# Tuning a minibinder against UPF0738 protein D3H55_23215

The target is UPF0738 protein D3H55_23215 from Bacillaceae, or possibly one domain of it.

Target sequence: MRKKIHLTKPDLLEEKLVLHSSDEVTESNLKPAGQVLVDSDNFSFVYFAESEEDYVLIHIQEECWEALKSAFEQKLPVFAGLGEIQFELEGLHHELEFLIENIEGNSNYGEEMVKKVEAVFLEKA

Starting minibinder: MKEYEEYIVLLIYERDKDGFELDDAKYFDAEDSKDLKELMKEIKEYKKDPNYRVVLQLERREKR

Predicted structure:
């Protein structure tokens, strides 16, 4: 079964945003793979990472979205904090801008997902 | 208890005079490492061509 990592605890610092996971991470040498997908069922954006053996799916949970928006506005780099490992989620802002644009007003993603994305990233009530 | 299969859907948009139009949708088994390697190769190739754009999404299907 493919390992999933859930980032649930944002830590917005002066010079960066770190998204922490409470999951136990045993993978070594994780590298950013730079692709992001939409998970409308769990209200997350999923970032691809690569271990020495396989791909790992890193879910950026809804709890992180407000801080993520703030980091984008401040042009701060965003990192995944996985215990003792931190690595930059390279390309995240670029990928998310396109995804958010594609989700806006698009009922194909489901009413709840669209409303959540619009409320956080596009400041719609 | 319900069991689900997870797929990653590669949505392929092709440039038109009015923007991008959905051209194809390809399905990859999220638990199959061979499928994910193929997915990443296809994304790389499509991103080289400015006439295409790709969107990735996760979909779940109940097993029957």
């Amino acid at each position: 079964m493919r390992k999933k990592i859930h980032l649930t605890k944002p830590d917005l610092l002066e010079e960066k945003l770190v998204l922490h996971s409470s999951d136990e991470v045993t993978e070594s040498n994780l590298k950013p793979a730079g692709q992001v997908l939409v998970d409308s069922d769990n209200f997350s954006f999923v970032y691809f990472a690569e271990s020495e053996e396989d791909y790992v799916l890193i879910h950026i949970q809804e709890e992180c979205w407000e801080a993520l928006k703030s980091a984008f506005e401040q042009k701060l780099p965003v990192f995944a904090g996985l215990g003792e490992i931190q690595f930059e989620l390279e390309g995240l802002h670029h990928e998310l801008e396109f995804l958010i644009e594609n989700i806006e007003g698009n009922s194909n993603y489901g009413e709840e997902m669209v409303k959540k994305v619009e409320a956080v990233f596009l400041e719609k009530a | 208890m319900k069991e689900y299969e997870e797929y990653i859907v590669l949505l392929i948009y092709e440039r038109d005079k009015d923007g991008f139009e959905l051209d194809d949708a390809k399905y990859f088994d999220a638990e199959d490492s061979k499928d994910l390697k193929e997915l990443m190769k296809e994304i790389k190739e499509y991103k080289k061509d400015p006439n295409y754009r790709v969107v990735l999404q996760l979909e779940r299907r109940e097993k029957r």

All structures here are predicted, and every binding outcome is computed from them rather than measured.

## 1. L58M

Relative to the starting design, L58M makes the predicted interaction with the target stronger. Position 58 sits on the binder's third strand, hydrogen-bonding backbone to backbone with target V38 and resting against D39. Methionine keeps both contacts and also reaches target L37, probably because its long, flexible side chain fits this nonpolar spot better. Binder Q57 also settles against target Y109. This variant becomes the parent sequence, the design on which further mutations are made.

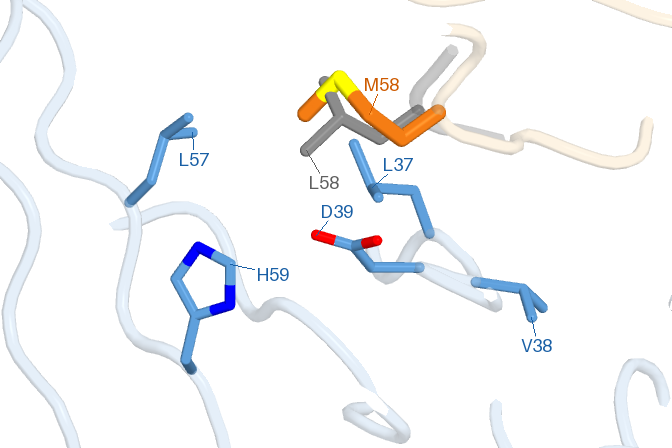
L58M beside target L37, V38 and D39, with the old side chain gray, the new one orange and target residues blue. In every panel, a dashed line is a polar contact in that particular model; a bond that most other predictions lack is treated as absent in the text.

## 2. K47N/R53K/L56F/M58L

With K47N/R53K/L56F/M58L, the binder is predicted to rank far below the parent sequence. In the binder's helix, K47 had a hydrogen bond to target Q35 and a salt bridge to E95, and the short, neutral asparagine keeps neither. Binder K53 still meets target F98 and F56 adds contact with Q35, but restoring leucine at 58 gives up target L37. That reversal undoes a known gain, and the lost salt bridge may add to the cost.

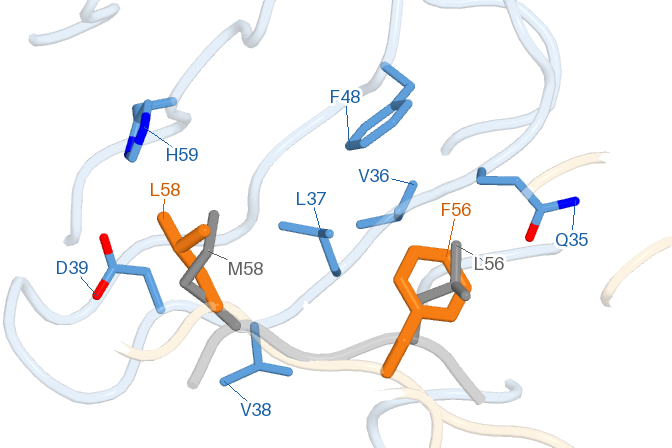
L56F and M58L along target residues Q35 to D39.

## 3. E6D/I43M/K47I/R53N

E6D/I43M/K47I/R53N appears highly detrimental to predicted binding. Binder D6 preserves the salt bridge to target K4, and M43 still lies against Q35. Isoleucine at 47 also touches Q35 but cannot make lysine's polar bonds, while asparagine at 53 leaves target F98. The whole binder shifts and its M58 loses target L37, so the damage is hard to assign to one mutation.

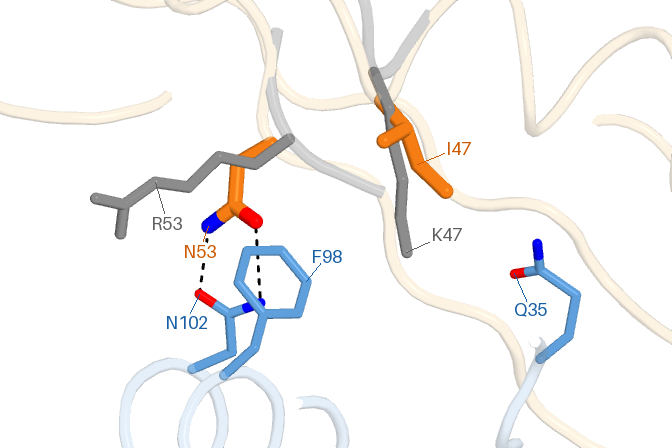
R53N and K47I near target Q35, F98 and N102, with the old binder laid onto the new pose.

## 4. R60I

Compared with the parent sequence, R60I weakens the modelled interaction. Binder R60, on the third strand, forms salt bridges with target D39 and D41, whereas isoleucine only grazes D41. The mutation does remove a positive charge from beside target K4, but pairing with the aspartates seems to be worth more than that relief.

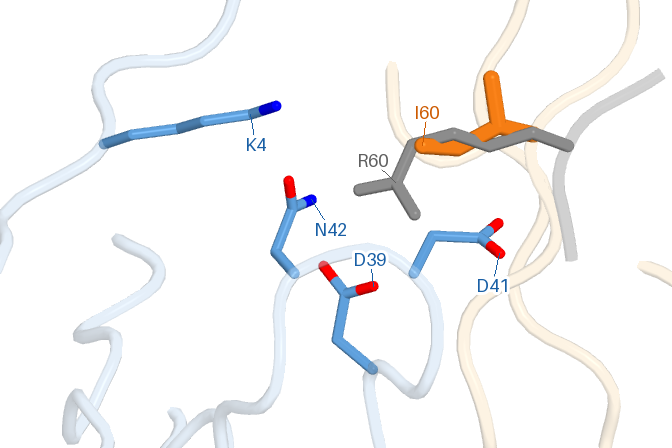
R60I among target K4, D39, D41 and N42.

## 5. Y13L/S33Y/R53Y/M58Y

Y13L/S33Y/R53Y/M58Y puts the binder far below the parent sequence in predicted binding. Leucine at 13 drops a faint contact with target N102, while the new tyrosines all find partners. Binder Y33 trades serine's hydrogen bond to target D54 for one to E50, Y53 adds one to N102, and Y58 extends to L57.

Meanwhile, binder E31 loses target M1 and R2, and binder L56 loses V36. The bulky rings may disturb the fit nearby, though none is tested alone.

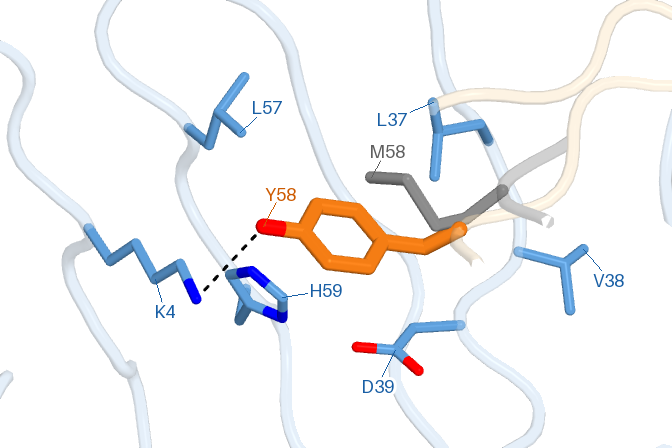
M58Y with target L37, V38, D39 and L57.

## 6. D16T

D16T appears inconsequential for predicted binding. Neither aspartate nor threonine at this binder loop position keeps in contact with the target, so removing the charge has little to act on. Binder Q57 slips off target Y109 at no evident cost, and the parent sequence stays as it is.

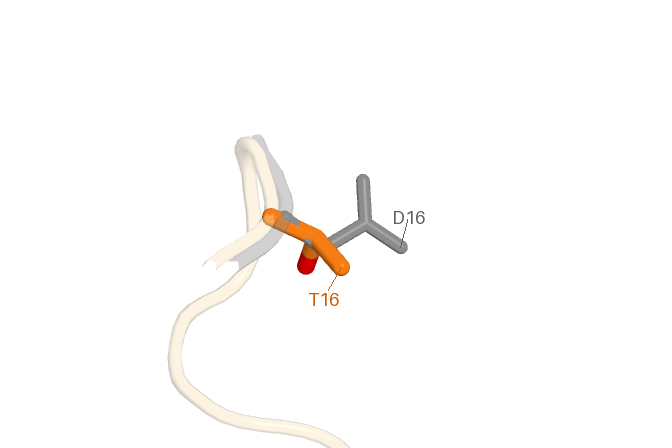
D16T, with no target residue close enough to draw.

## 7. L11N

L11N leaves the predicted interaction neither stronger nor weaker. Position 11, on the binder's first strand, has no lasting target contact as either a nonpolar or a polar residue. Binder Q57 loses its hydrogen bond to target Y109, another hint that this pairing is dispensable.

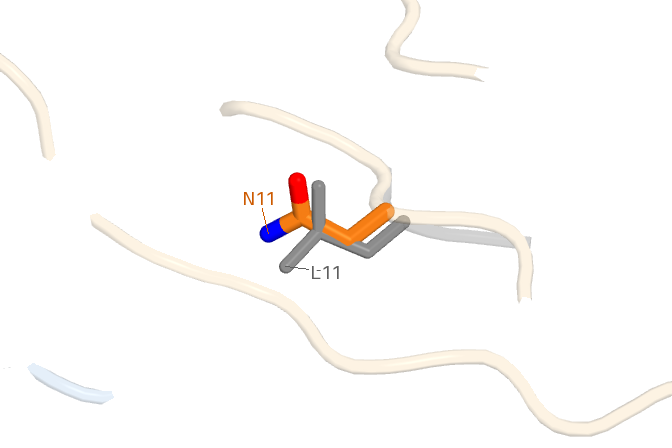
L11N, with no target residue within drawing range.

## 8. E6N/E31I/R53K/Q57K

With E6N/E31I/R53K/Q57K, the binder is expected to rank far below the parent sequence. Neutral asparagine at 6 cannot keep the salt bridge to target K4. Isoleucine at 31 retains a backbone hydrogen bond to target R2 but no longer nestles against M1 and R2, and binder A30 and L36 lose their hold on R2.

Elsewhere, binder K53 moves from target F98 to N102, and K57 hydrogen-bonds to the backbone of N108. The loosened grip on the target's N-terminus is a plausible cause of the drop.

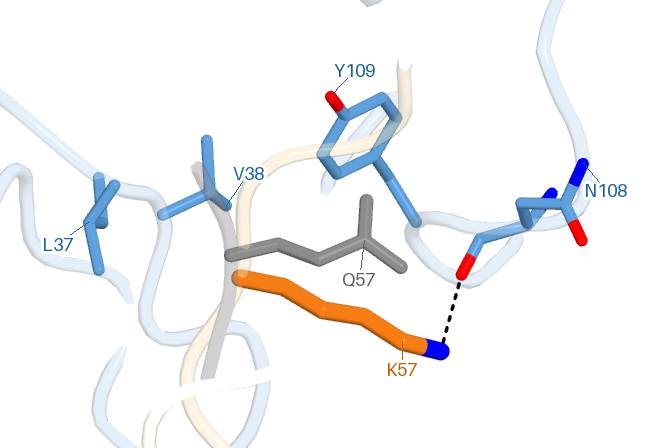
Q57K near target V38, N108 and Y109.

## 9. L36Y

L36Y appears to make little difference to predicted binding. Leucine in the binder's helix lies against target R2 and Y55. Tyrosine keeps both, adds a hydrogen bond to R2 and reaches F48. The site evidently has room for a ring, but the extra contacts bring no clear gain and the mutation is not kept.

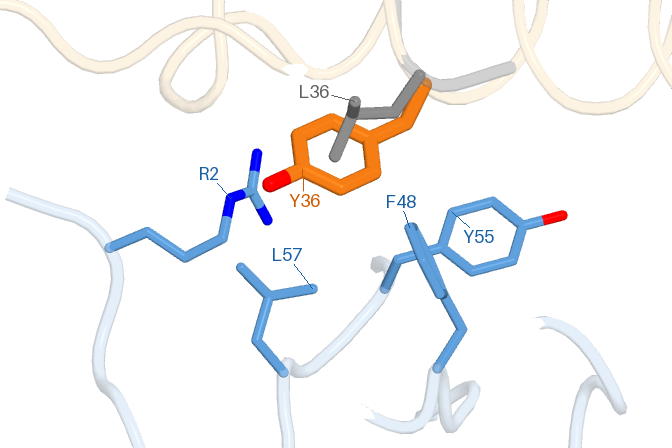
L36Y among target R2, F48, Y55 and L57.

## 10. R53K

Relative to the parent sequence, R53K neither strengthens nor weakens the computed interaction. At this position on the binder's third strand, both long, positively charged side chains lie against the ring of target F98. This suggests that the losses in variants 2 and 8 owe more to their other mutations.

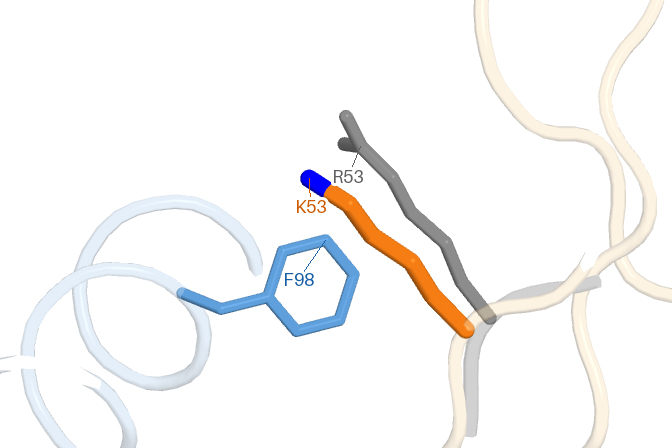
R53K beside target F98.

## 11. A30Y

With A30Y, the binder is predicted to rank alongside the parent sequence. This binder loop residue hydrogen-bonds to target R2 through its backbone, and the bond survives the swap. The ring adds contact with target R2, K4 and L57 without a clear benefit, so side-chain size seems to matter little here.

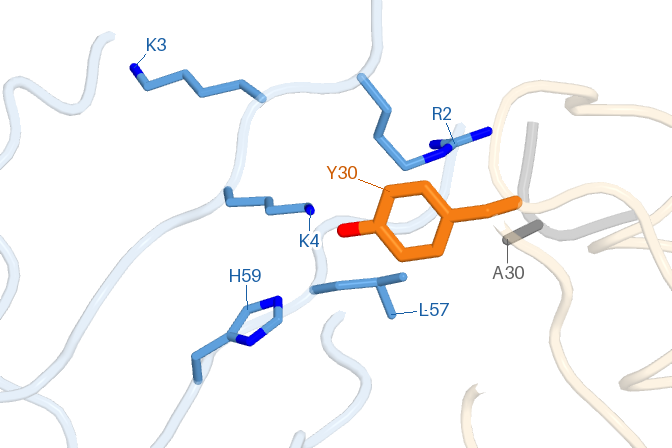
A30Y near target R2, K4 and L57.

## 12. Y13S

Y13S appears neutral for predicted binding. Tyrosine on the binder's first strand only brushes target N102, and serine makes no lasting contact. Binder Q57 also lets go of target Y109. This edge of the interface seems to contribute little in the current parent sequence.

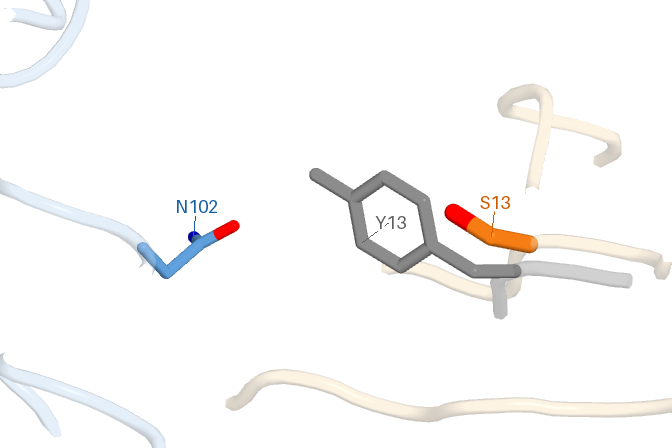
Y13S near target N102.

## 13. L36Q

L36Q makes the predicted interaction weaker than that of the parent sequence. Glutamine in the binder's helix still touches target Y55 but loses R2, and binder L56 moves from target V36 toward F48. Leucine and tyrosine both span R2 and Y55, which suggests that position 36 needs a sizeable hydrophobic surface against arginine's carbon chain and the neighboring ring.

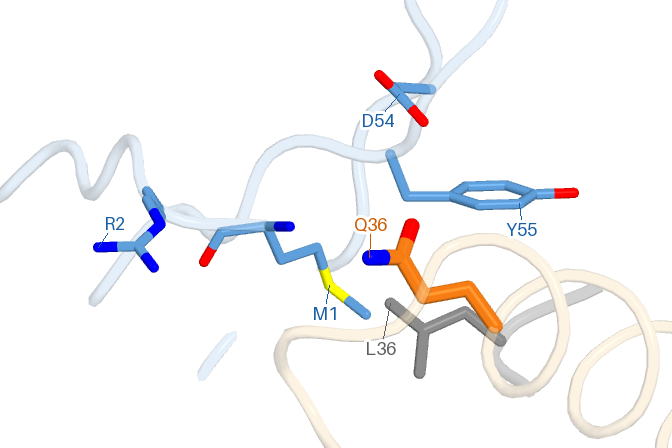
L36Q with target M1, R2, D54 and Y55.

## 14. E31Q/L39D/M40F/R53D

With E31Q/L39D/M40F/R53D, the binder falls below the parent sequence in predicted binding. Glutamine at 31 keeps only a light touch on target M1 and R2, and aspartate at 39 gives up leucine's slight contact with F48. Phenylalanine at 40 keeps target Q35 and gains A33 and F48, but loses Y55. Aspartate at 53 leaves target F98 for a hydrogen bond to N102.

Binder I43 and K47 also lose their contacts with target Q35. With so much changing, no single mutation can be blamed.

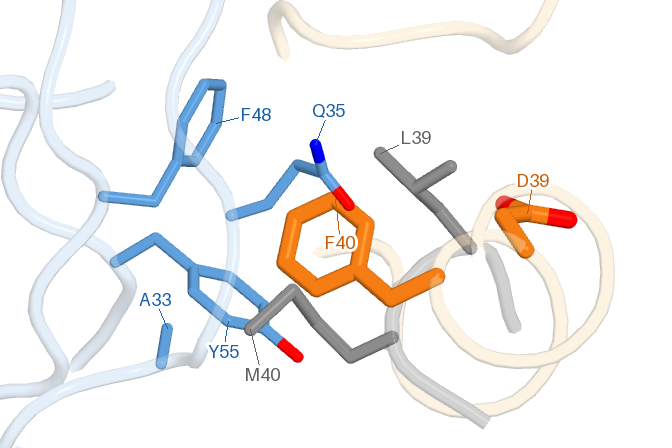
M40F and L39D near target A33, Q35, F48 and Y55.

## 15. E31D/S33T/M40F/V55A

E31D/S33T/M40F/V55A appears beneficial to predicted binding. Aspartate at 31 holds on to target M1 and the backbone of R2. Threonine at 33 keeps serine's hydrogen bond to target D54, sits closer against it and adds a hydrogen bond to R2. Position 55 only skims the target's helices as either valine or alanine.

This time, binder F40 keeps both of methionine's partners, target Q35 and Y55, while adding A33 and F48. Better filling of this partly aromatic patch and the extra bond to R2 could both help, but the credit belongs to the set. All four mutations join L58M in the new parent sequence.

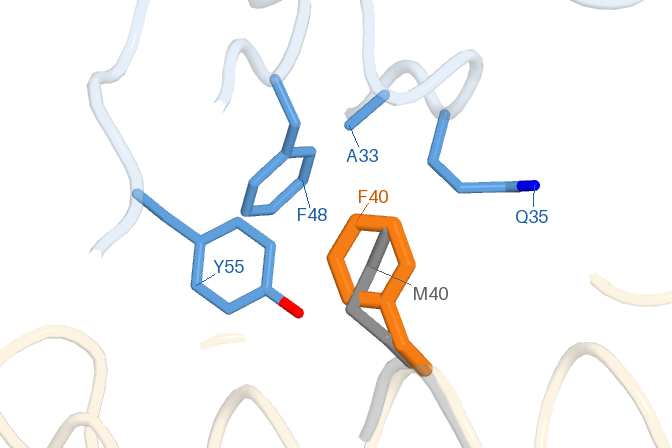
M40F among target A33, Q35, F48 and Y55.

## 16. T33S/F40K/R53K/L56I

Relative to the new parent sequence, T33S/F40K/R53K/L56I makes the modelled interaction much weaker. Binder S33 keeps its hydrogen bonds to target R2 and D54 but fits less snugly, and K53 stays on F98. Lysine at 40 gains a salt bridge to target E50 while abandoning A33, Q35 and F48. Isoleucine at 56 keeps its backbone pairing with target V38 but loses V36. The lost nonpolar contact at 40 and 56 is a likely contributor.

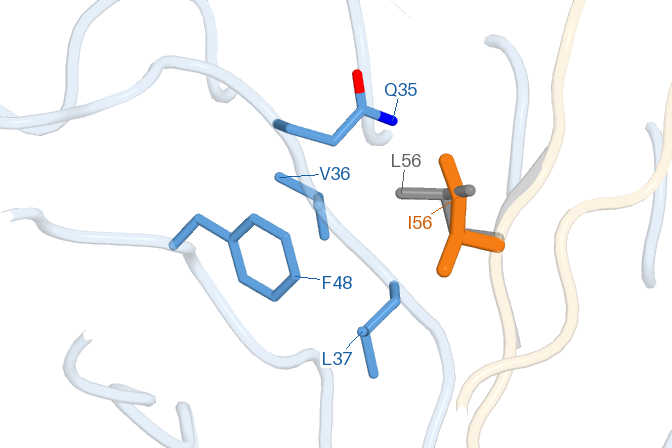
L56I near target Q35, V36, L37 and F48.

## 17. I8V

With I8V, the binder is expected to rank level with the parent sequence. Isoleucine on the binder's first strand touches target L37 and F48, and the shorter valine reaches only L37. Its contact with F48 seems expendable, perhaps because binder F40 also covers that ring. The parent sequence keeps isoleucine.

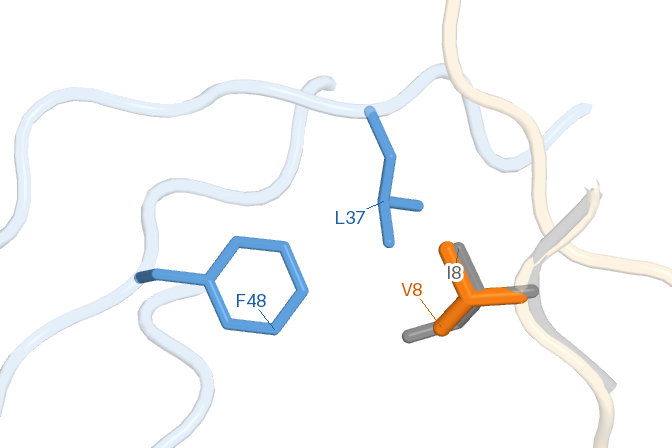
I8V beside target L37 and F48.

## 18. F40E

F40E appears detrimental to predicted binding. Glutamate in the binder's helix hydrogen-bonds to target Y55, but gives up the ring's close fit against A33, Q35, F48 and Y55. It also brings a negative charge near target E50. Both effects probably hurt, although the lysine in variant 16 suggests that matching E50's charge is no substitute for covering the patch.

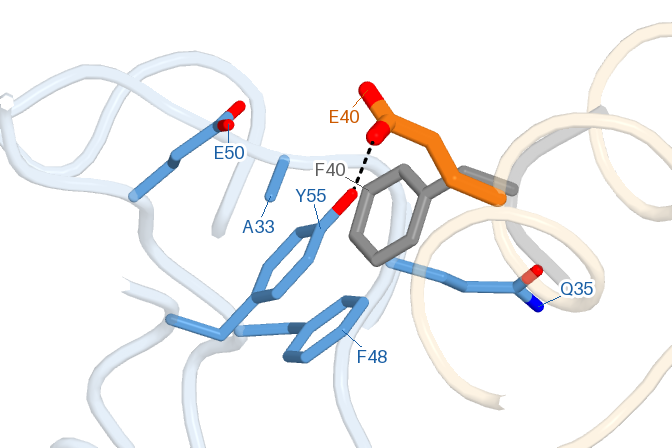
F40E with target A33, Q35, F48, E50 and Y55.

## 19. L11K/A30I/F40L/R60N

L11K/A30I/F40L/R60N makes the predicted interaction far weaker than that of the parent sequence. Binder K11 stays at the fringe, and I30 keeps the backbone bond to target R2 while adding contact with L57. Leucine at 40 retains target Q35 and Y55 but misses A33 and F48. Asparagine at 60 replaces the salt bridges to target D39 and D41 with a hydrogen bond to D41. Since positions 11 and 30 tolerate other substitutions, 40 and 60 are the likelier sources of the loss.

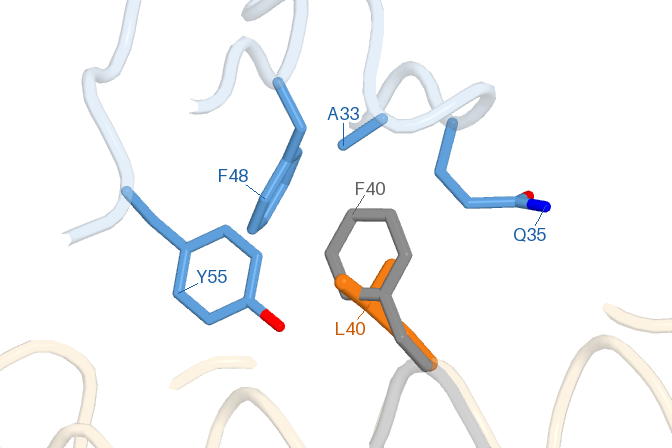
F40L among target A33, Q35, F48 and Y55.

## What this target wants

The best design is variant 15, which carries E31D/S33T/M40F/V55A/L58M. It has a confidently predicted interface and ranks far above the starting design in computed binding.

Final sequence: MKEYEEYIVLLIYERDKDGFELDDAKYFDADDTKDLKELFKEIKEYKKDPNYRVALQMERREKR

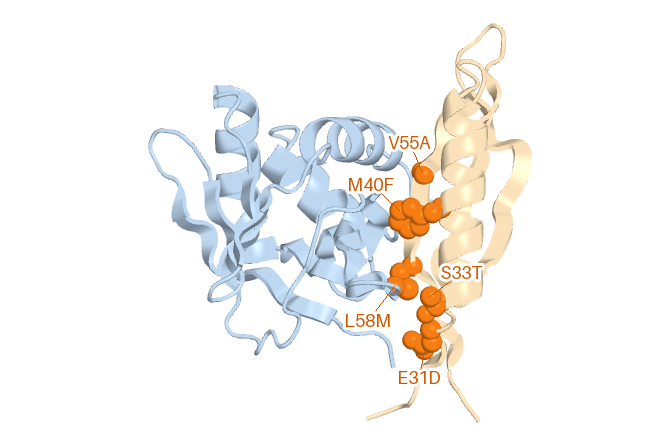
The final complex, with the target pale blue, the binder pale orange and side chains that differ from the start as orange spheres.

The predictions favor a binder strand that pairs with the backbone of target V38, with hydrophobic side chains around target L37. Methionine does better than leucine at binder 58, and leucine at 56 covers target V36 and L37. In the binder's helix, they favor leucine or tyrosine at 36 against target R2 and Y55, and phenylalanine at 40 across A33, Q35, F48 and Y55.

Around that core, they favor arginine at binder 60 for target D39 and D41, and accept arginine or lysine at 53 against F98. The best design also has an acid at 6 for target K4, lysine at 47 for Q35 and E95, and D31 and T33 holding R2 and D54, though these positions change only in combinations.

The changes to avoid, by these predictions, are glutamine at binder 36, a charge at 40 and loss of the positive charge at 60. Positions 8, 11, 13, 16 and 30 tolerate the single substitutions tried, and extra contacts from tyrosine at 30 or 36 do not by themselves improve predicted binding.